# Substitutions in a minibinder against a Clostridium acetyltransferase

The target is a GCN5-related N-acetyltransferase from Clostridium.

Target sequence: MHTRKMVKGDINKVIDIINRNYDEVMIGVHSKDVLDRFKKHNTFEDWEKQMKWKQIFVVEDNGKVIATGALANFGDNTYPKYYISNFFVKPENQNKGVGEILFKYILKLVRDSKVKFLHVPSSRNGIEFYKKMGFIEDSIQNDKLDEITWMTMNIS

Starting binder: SAERALQFVMDNREMFEEFKEHQKELEEGKLPEEKIQEFMKEYGLSREEWNAVAAAALVFLRREQQ

Nothing here is measured: structures and outcomes alike are computational predictions.

## Mutant 1: A56M and V59Y

In the starting binder, our first reference, Ala56 and Val59 sit on helix 4 against target Leu145, and Val59 also touches target Asp143. Modeled together, A56M and V59Y appear to impair binding. Met56 keeps its contact, but Tyr59 trades both of its partners for target Asn142. The larger side chains may fit poorly along this stretch.

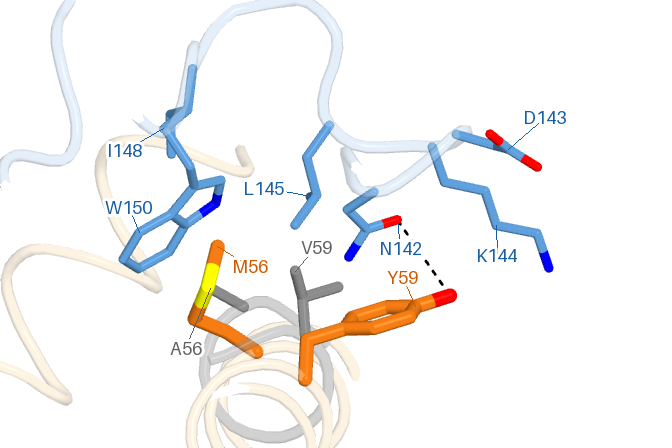
A56M and V59Y, with old side chains in gray, new ones in orange, and target residues, including Asn142, Asp143 and Leu145, in blue. Each close-up shows one of several predicted models, with close polar atoms joined by dashes; the text goes by what most predictions agree on, which may be fewer bonds.

## Mutant 2: A2I and E3P

On helix 1, binder Ala2 touches target Leu145, while Glu3 hydrogen-bonds to target Tyr22 and lies by Glu147 and Ile148. The computed verdict on A2I with E3P is a large loss. No reliable bound arrangement emerges, so there are no contacts to interpret. Proline cannot replace the side-chain hydrogen bond, and isoleucine might crowd the helix tip.

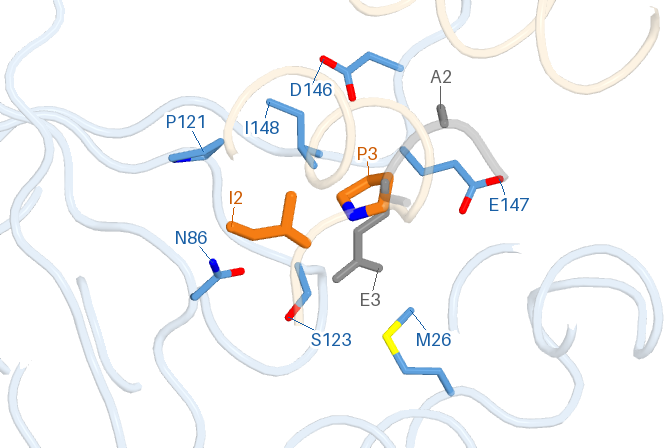
A2I and E3P near target Met26, Pro121, Glu147 and Ile148.

## Mutant 3: M10I and R62K

Binder Met10, on helix 1, rests against target Phe74, Tyr83 and Pro121, and Arg62, on helix 4, forms a salt bridge with target Asp143. M10I with R62K is likely a setback. Ile10 no longer reaches Tyr83, and Lys62 has no lasting partner. Both side chains are shorter, so lost reach at either site could be responsible.

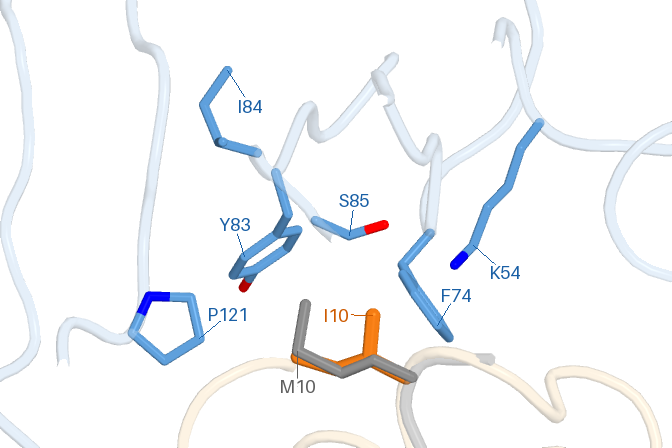
M10I among target Phe74, Tyr83 and Pro121.

## Mutant 4: D11N and R13D

Binder Asp11 pairs with target Lys54 and hydrogen-bonds to Asn86. Arg13, on binder helix 2, lies against target Trp53 and Phe74 and bonds to the backbone of Asn73 and Gly75. With D11N and R13D included, the binder is expected to fall far below the reference. It cannot be placed with confidence. Plausibly, neutral asparagine forfeits the salt bridge, while aspartate lacks arginine's length and hydrogen-bond donors.

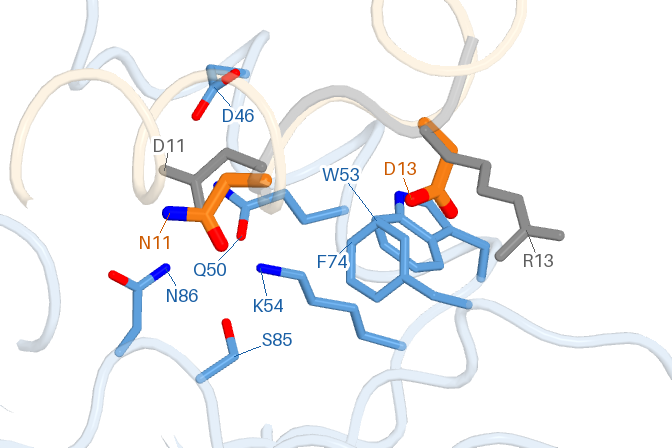
D11N and R13D laid onto the reference pose, near target Trp53, Lys54, Phe74 and Asn86.

## Mutant 5: R4Q and R62V

Binder Arg4 leans on target Tyr22 and Phe38, and Arg62 pairs with target Asp143. Under R4Q and R62V, predicted affinity drops sharply. The complex is too uncertain to show why, though losing arginine's long packing surface at one site and its charge at the other may contribute.

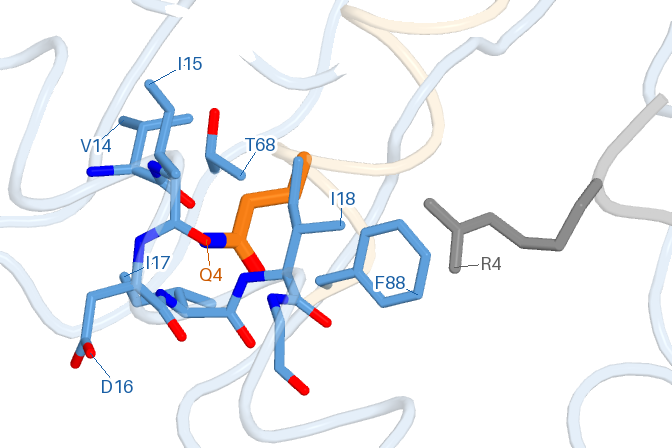
R4Q laid onto the reference pose, with target Val14 through Asn19, Thr68 and Phe88.

## Mutant 6: E3W and E49D

Binder Glu3 bonds to target Tyr22 but sits near the like charge of target Glu147. Glu49, on helix 4, engages target Lys40 and His41. What is modeled here is E3W with E49D, and it appears to enhance binding.

Trp3 spreads across target Tyr22, Met26, His30, Ser123, Glu147 and Ile148 and hydrogen-bonds to the Pro121 backbone. Asp49 forms a salt bridge with target Arg37 and touches Phe38. Filling a pocket while removing repulsion probably helps, although the new salt bridge may also count. This mutant becomes the reference.

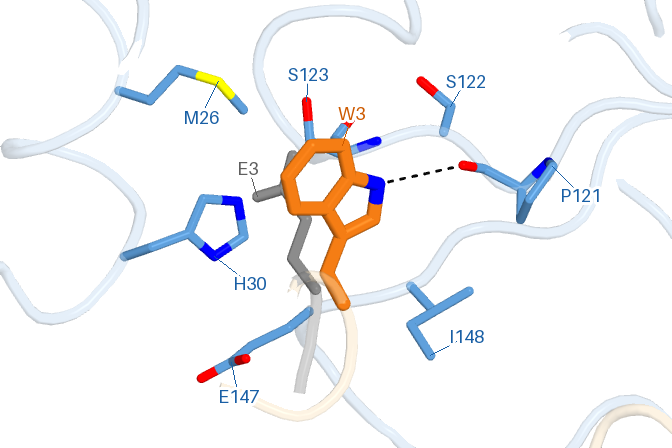
E3W among target Met26, His30, Pro121, Glu147 and Ile148.

## Mutant 7: F8L and S46T

Binder Phe8, on helix 1, touches target Phe38 and His41, while loop residue Ser46 has no regular partner. The predicted verdict on F8L with S46T is neutral. Leu8 keeps the same neighbors and Thr46 only grazes target Arg37, suggesting that position 8 does not need a ring. The reference stays.

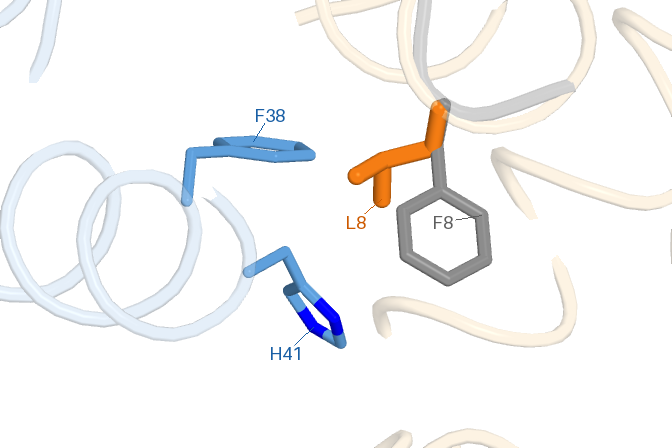
F8L beside target Phe38 and His41.

## Mutant 8: R4L and F8L

Binder Arg4 now lies among target Tyr22, Val34, Leu35 and Phe38, with Phe8 against target Phe38 and His41. R4L with F8L is likely an improvement. Leu4 keeps arginine's neighbors and adds target His30, Leu8 keeps its contacts, and binder Ala5 settles against target Phe38.

Leucine probably suits this largely hydrophobic patch better than a charged residue does. The neutral result for F8L in mutant 7 also points toward R4L, though it is never tested alone. Both substitutions carry forward.

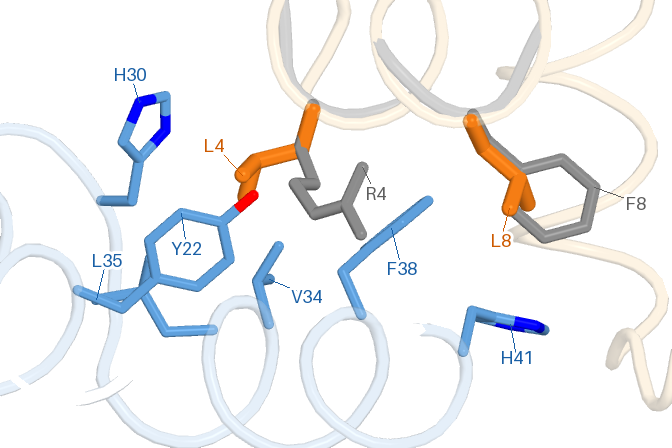
R4L and F8L with target Tyr22, His30, Val34, Leu35, Phe38 and His41.

## Mutant 9: W50Y and E64L

On helix 4, binder Trp50 makes no sustained contact, while Glu64 hydrogen-bonds to target Tyr83 and, through its backbone, to Lys81. With W50Y and E64L included, the binder is predicted to outbind the reference.

Leu64 gives up the Tyr83 hydrogen bond but keeps the backbone one, still touches both residues, and reaches target Phe74. Tyr50 remains off the interface. Better coverage of the aromatic patch is a plausible cause, although an indirect effect of Tyr50 is possible. Both join the reference.

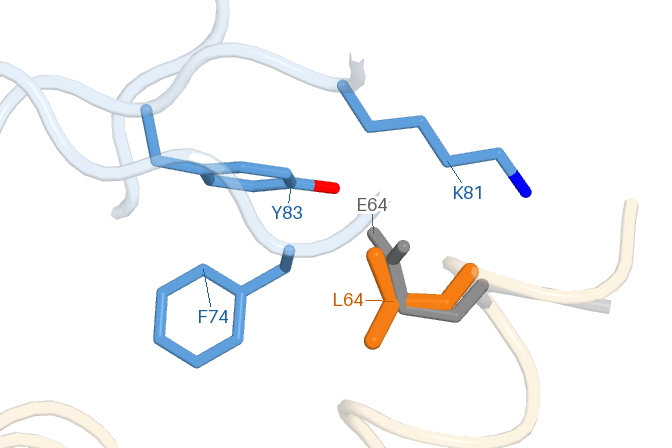
E64L beside target Phe74, Lys81 and Tyr83.

## Mutant 10: W3S and M10V

Binder Trp3 occupies the pocket by target Met26, Ser123 and Ile148, and Met10 spans target Phe74, Tyr83 and Pro121. Under W3S and M10V, computed affinity goes down. Ser3 hydrogen-bonds to target His30 and Glu147 but loses Met26, Ser123 and the Pro121 backbone, while Val10 touches only Phe74. The new polar contacts apparently cannot repay the lost packing.

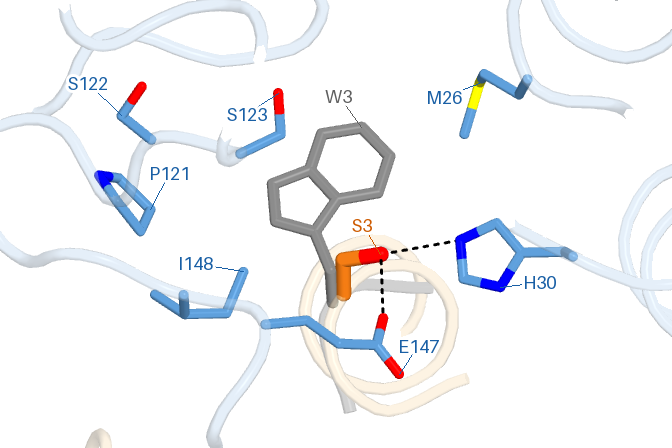
W3S among target Met26, His30, Pro121 and Glu147.

## Mutant 11: L8M and N12S

Binder Leu8 contacts target Phe38 and His41, and Asn12 sits in a loop without a steady partner. Modeled together, L8M and N12S appear to leave binding unaffected. Met8 touches the same pair and Ser12 stays free, consistent with position 8 accepting several sizable hydrophobic residues. Neither is kept.

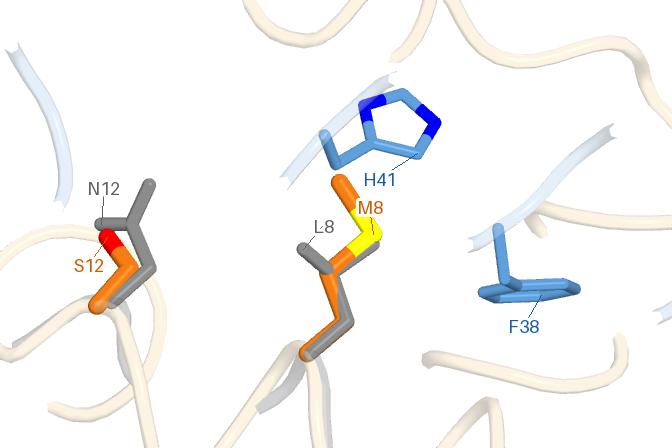
L8M and N12S with target Phe38 and His41.

## Mutant 12: M10R and R63K

Binder Met10 lies on the hydrophobic patch around target Phe74. Arg63, on helix 4, pairs with target Asp138, bonds to the Ile140 backbone and rests on Trp150. The computed verdict on M10R with R63K is a heavy loss. The binder adopts a different pose, with Arg10 on target Trp53 and Lys63 disengaged. Charge probably suits the patch badly, and lysine may not reproduce arginine's network.

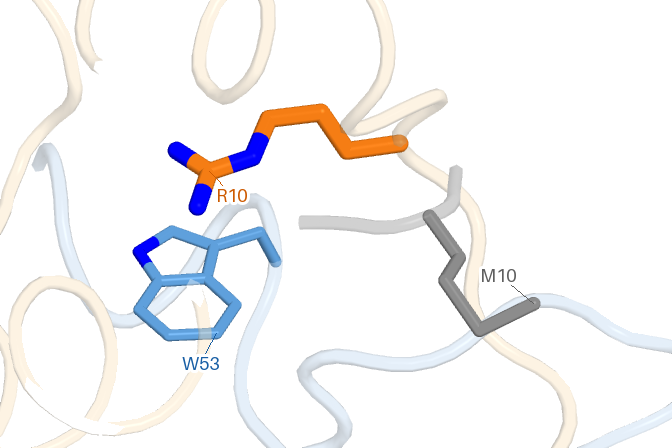
M10R near target Trp53, with the reference binder laid onto the mutant's pose.

## Mutant 13: R13M and D49Y

Binder Arg13 touches target Trp53 and bonds to the Asn73 backbone, while Asp49 pairs with target Arg37. R13M with D49Y is likely a major setback. There is no trustworthy pose to inspect. Each substitution removes a charged group with a specific partner, so either could matter.

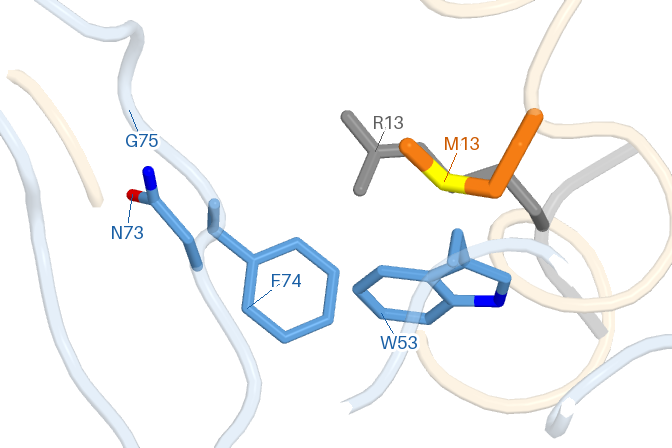
R13M near target Trp53, Asn73, Phe74 and Gly75.

## Mutant 14: H22N and L31F

Neither binder His22, on helix 2, nor Leu31, in a loop, holds a target contact. With H22N and L31F included, the binder is expected to track the reference closely. The new residues also stay clear of the target, which presumably explains the result. The reference is unchanged.

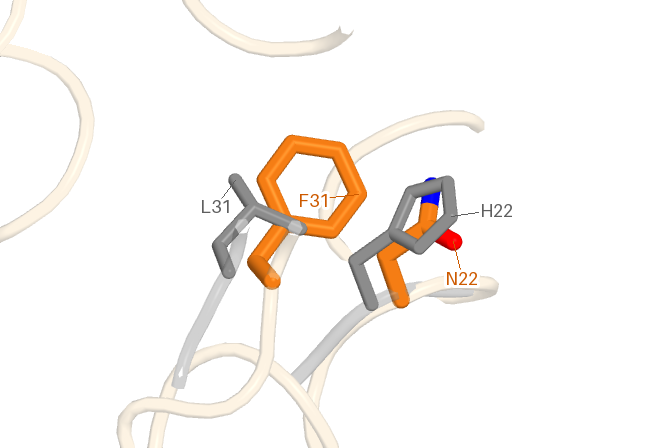
H22N and L31F, with no target residue near enough to draw.

## Mutant 15: W3F and P32E

Binder Trp3 fills its pocket and bonds to the backbone of target Pro121, while loop residue Pro32 is off the interface. Under W3F and P32E, predicted affinity holds steady. Phe3 loses that bond but keeps the packing, adding target Ser122 and a bond from its own backbone to target Glu147. Glu32 finds no partner. Aromatic bulk seems to matter more than the Pro121 bond. Neither substitution is retained.

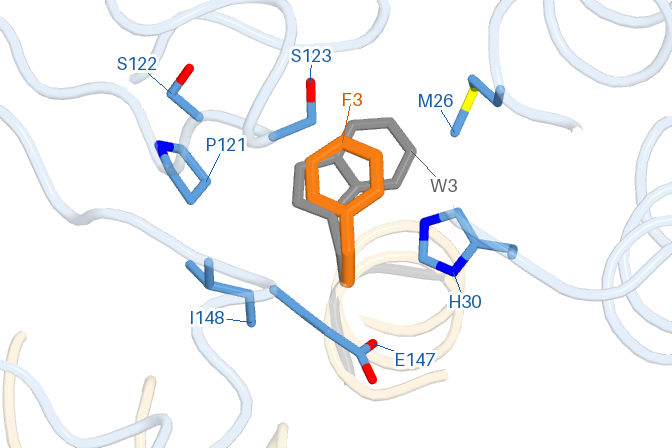
W3F among target Met26, Pro121, Ser122, Ser123, Glu147 and Ile148.

## Mutant 16: R13M and F60R

Binder Arg13 engages target Trp53 and Asn73, and Phe60, on helix 4, nests among target Phe74, Tyr83 and Trp150. Modeled together, R13M and F60R appear to impair binding severely. The pose changes, leaving Met13 unengaged and Arg60 bonded to the Phe74 backbone. Charge in an aromatic cluster is probably costly, but R13M also features in mutant 13 and may share the blame.

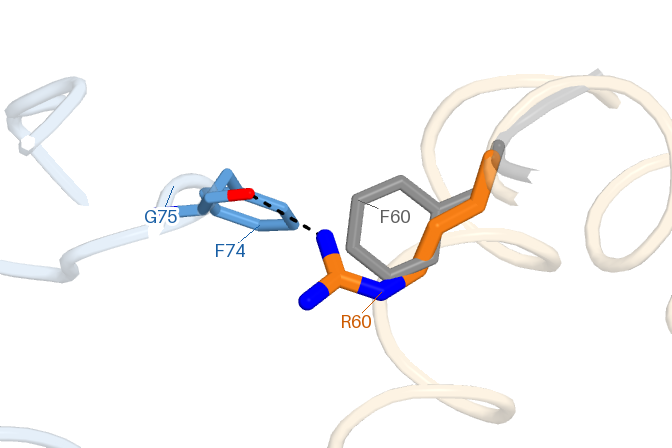
F60R near target Phe74 and Gly75, with the reference binder laid onto the mutant's pose.

## Mutant 17: L4H and L64D

Binder Leu4 covers the patch around target Val34 and Phe38, and Leu64 touches target Phe74, Lys81 and Tyr83. The predicted verdict on L4H with L64D is a loss. His4 loses Val34, and Asp64 gains a hydrogen bond to Tyr83 at the expense of leucine's packing. This fits a preference for nonpolar side chains, though the two effects cannot be separated.

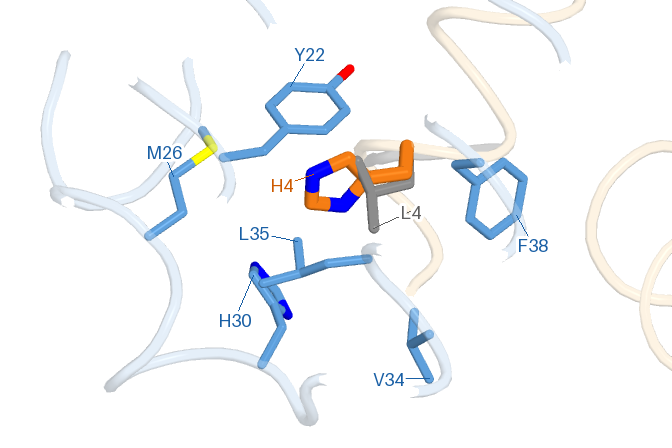
L4H among target Tyr22, His30, Val34, Leu35 and Phe38.

## Mutant 18: L6Y and R63V

Binder Leu6, on helix 1, contacts target Pro121, Ile148 and Trp150, while Arg63 engages target Asp138, Ile140 and Trp150. L6Y with R63V is likely a setback. Tyr6 loses Pro121, and Val63 touches only target Gln141. The missing salt bridge and a poorer fit for the bulky ring are both plausible causes.

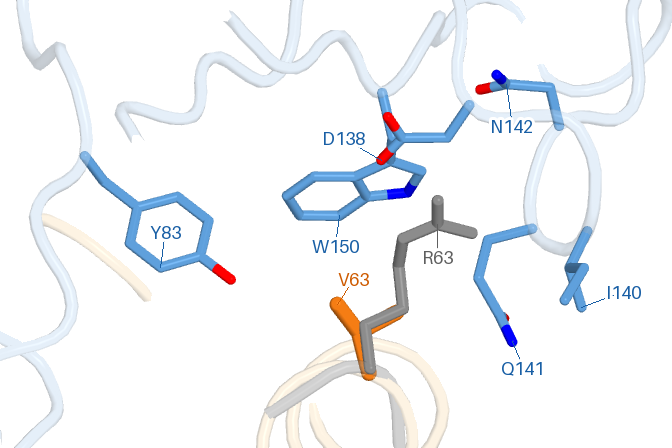
R63V near target Asp138, Ile140, Gln141 and Trp150.

## Mutant 19: A5S and E14K

Binder Ala5 rests on target Phe38, and Glu14, on helix 2, just brushes target Lys49. With A5S and E14K included, the binder is predicted to perform much like the reference. Ser5 only skims Phe38 and Lys14 makes no lasting contact, suggesting that both positions are peripheral. Neither substitution is adopted.

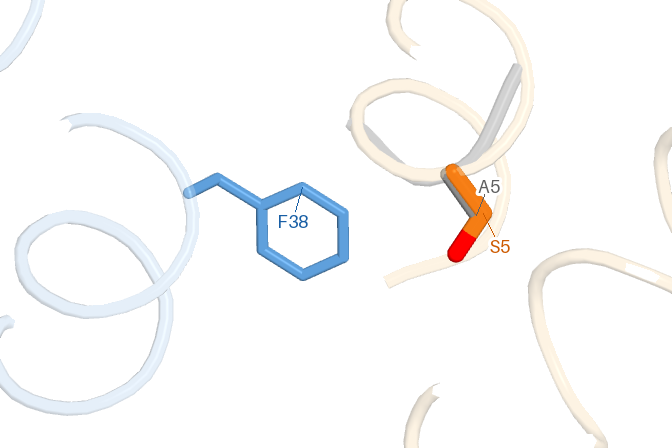
A5S beside target Phe38.

## What this target wants from a binder

The best design overall is mutant 9, carrying E3W, R4L, F8L, E49D, W50Y and E64L. It ranks far above the start, and its interface is predicted with confidence.

Final binder: SAWLALQLVMDNREMFEEFKEHQKELEEGKLPEEKIQEFMKEYGLSREDYNAVAAAALVFLRRLQQ

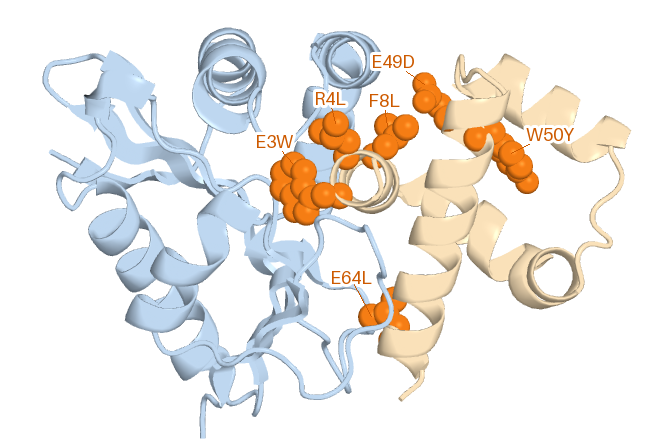
The final complex, with the target in pale blue, the binder in pale orange and side chains that differ from the start as orange spheres.

The predictions favor a hydrophobic face built from binder helices 1 and 4. Position 3 does best with an aromatic residue, tryptophan or phenylalanine, near target Met26 and Ile148, and position 4 with leucine against target Val34, Leu35 and Phe38. Binder Leu6, Met10, Phe60 and Leu64 together cover target Phe74, Tyr83, Pro121 and Trp150.

Around that face, the favored designs keep charged residues with specific partners: binder Asp11 with target Lys54, Arg13 with target Trp53 and the Asn73 backbone, Asp49 with target Arg37, and Arg63 with target Asp138. Binder position 8 accepts phenylalanine, leucine or methionine, and the substitutions tried at 5, 12, 14, 22, 31, 32 and 46 appear tolerated.

The predictions disfavor putting charged or polar groups into the main hydrophobic sites, shortening the side chains at binder positions 3 and 10, and replacing binder Arg13 or Arg63. Because every mutant changes two residues, these single-position preferences remain inferences.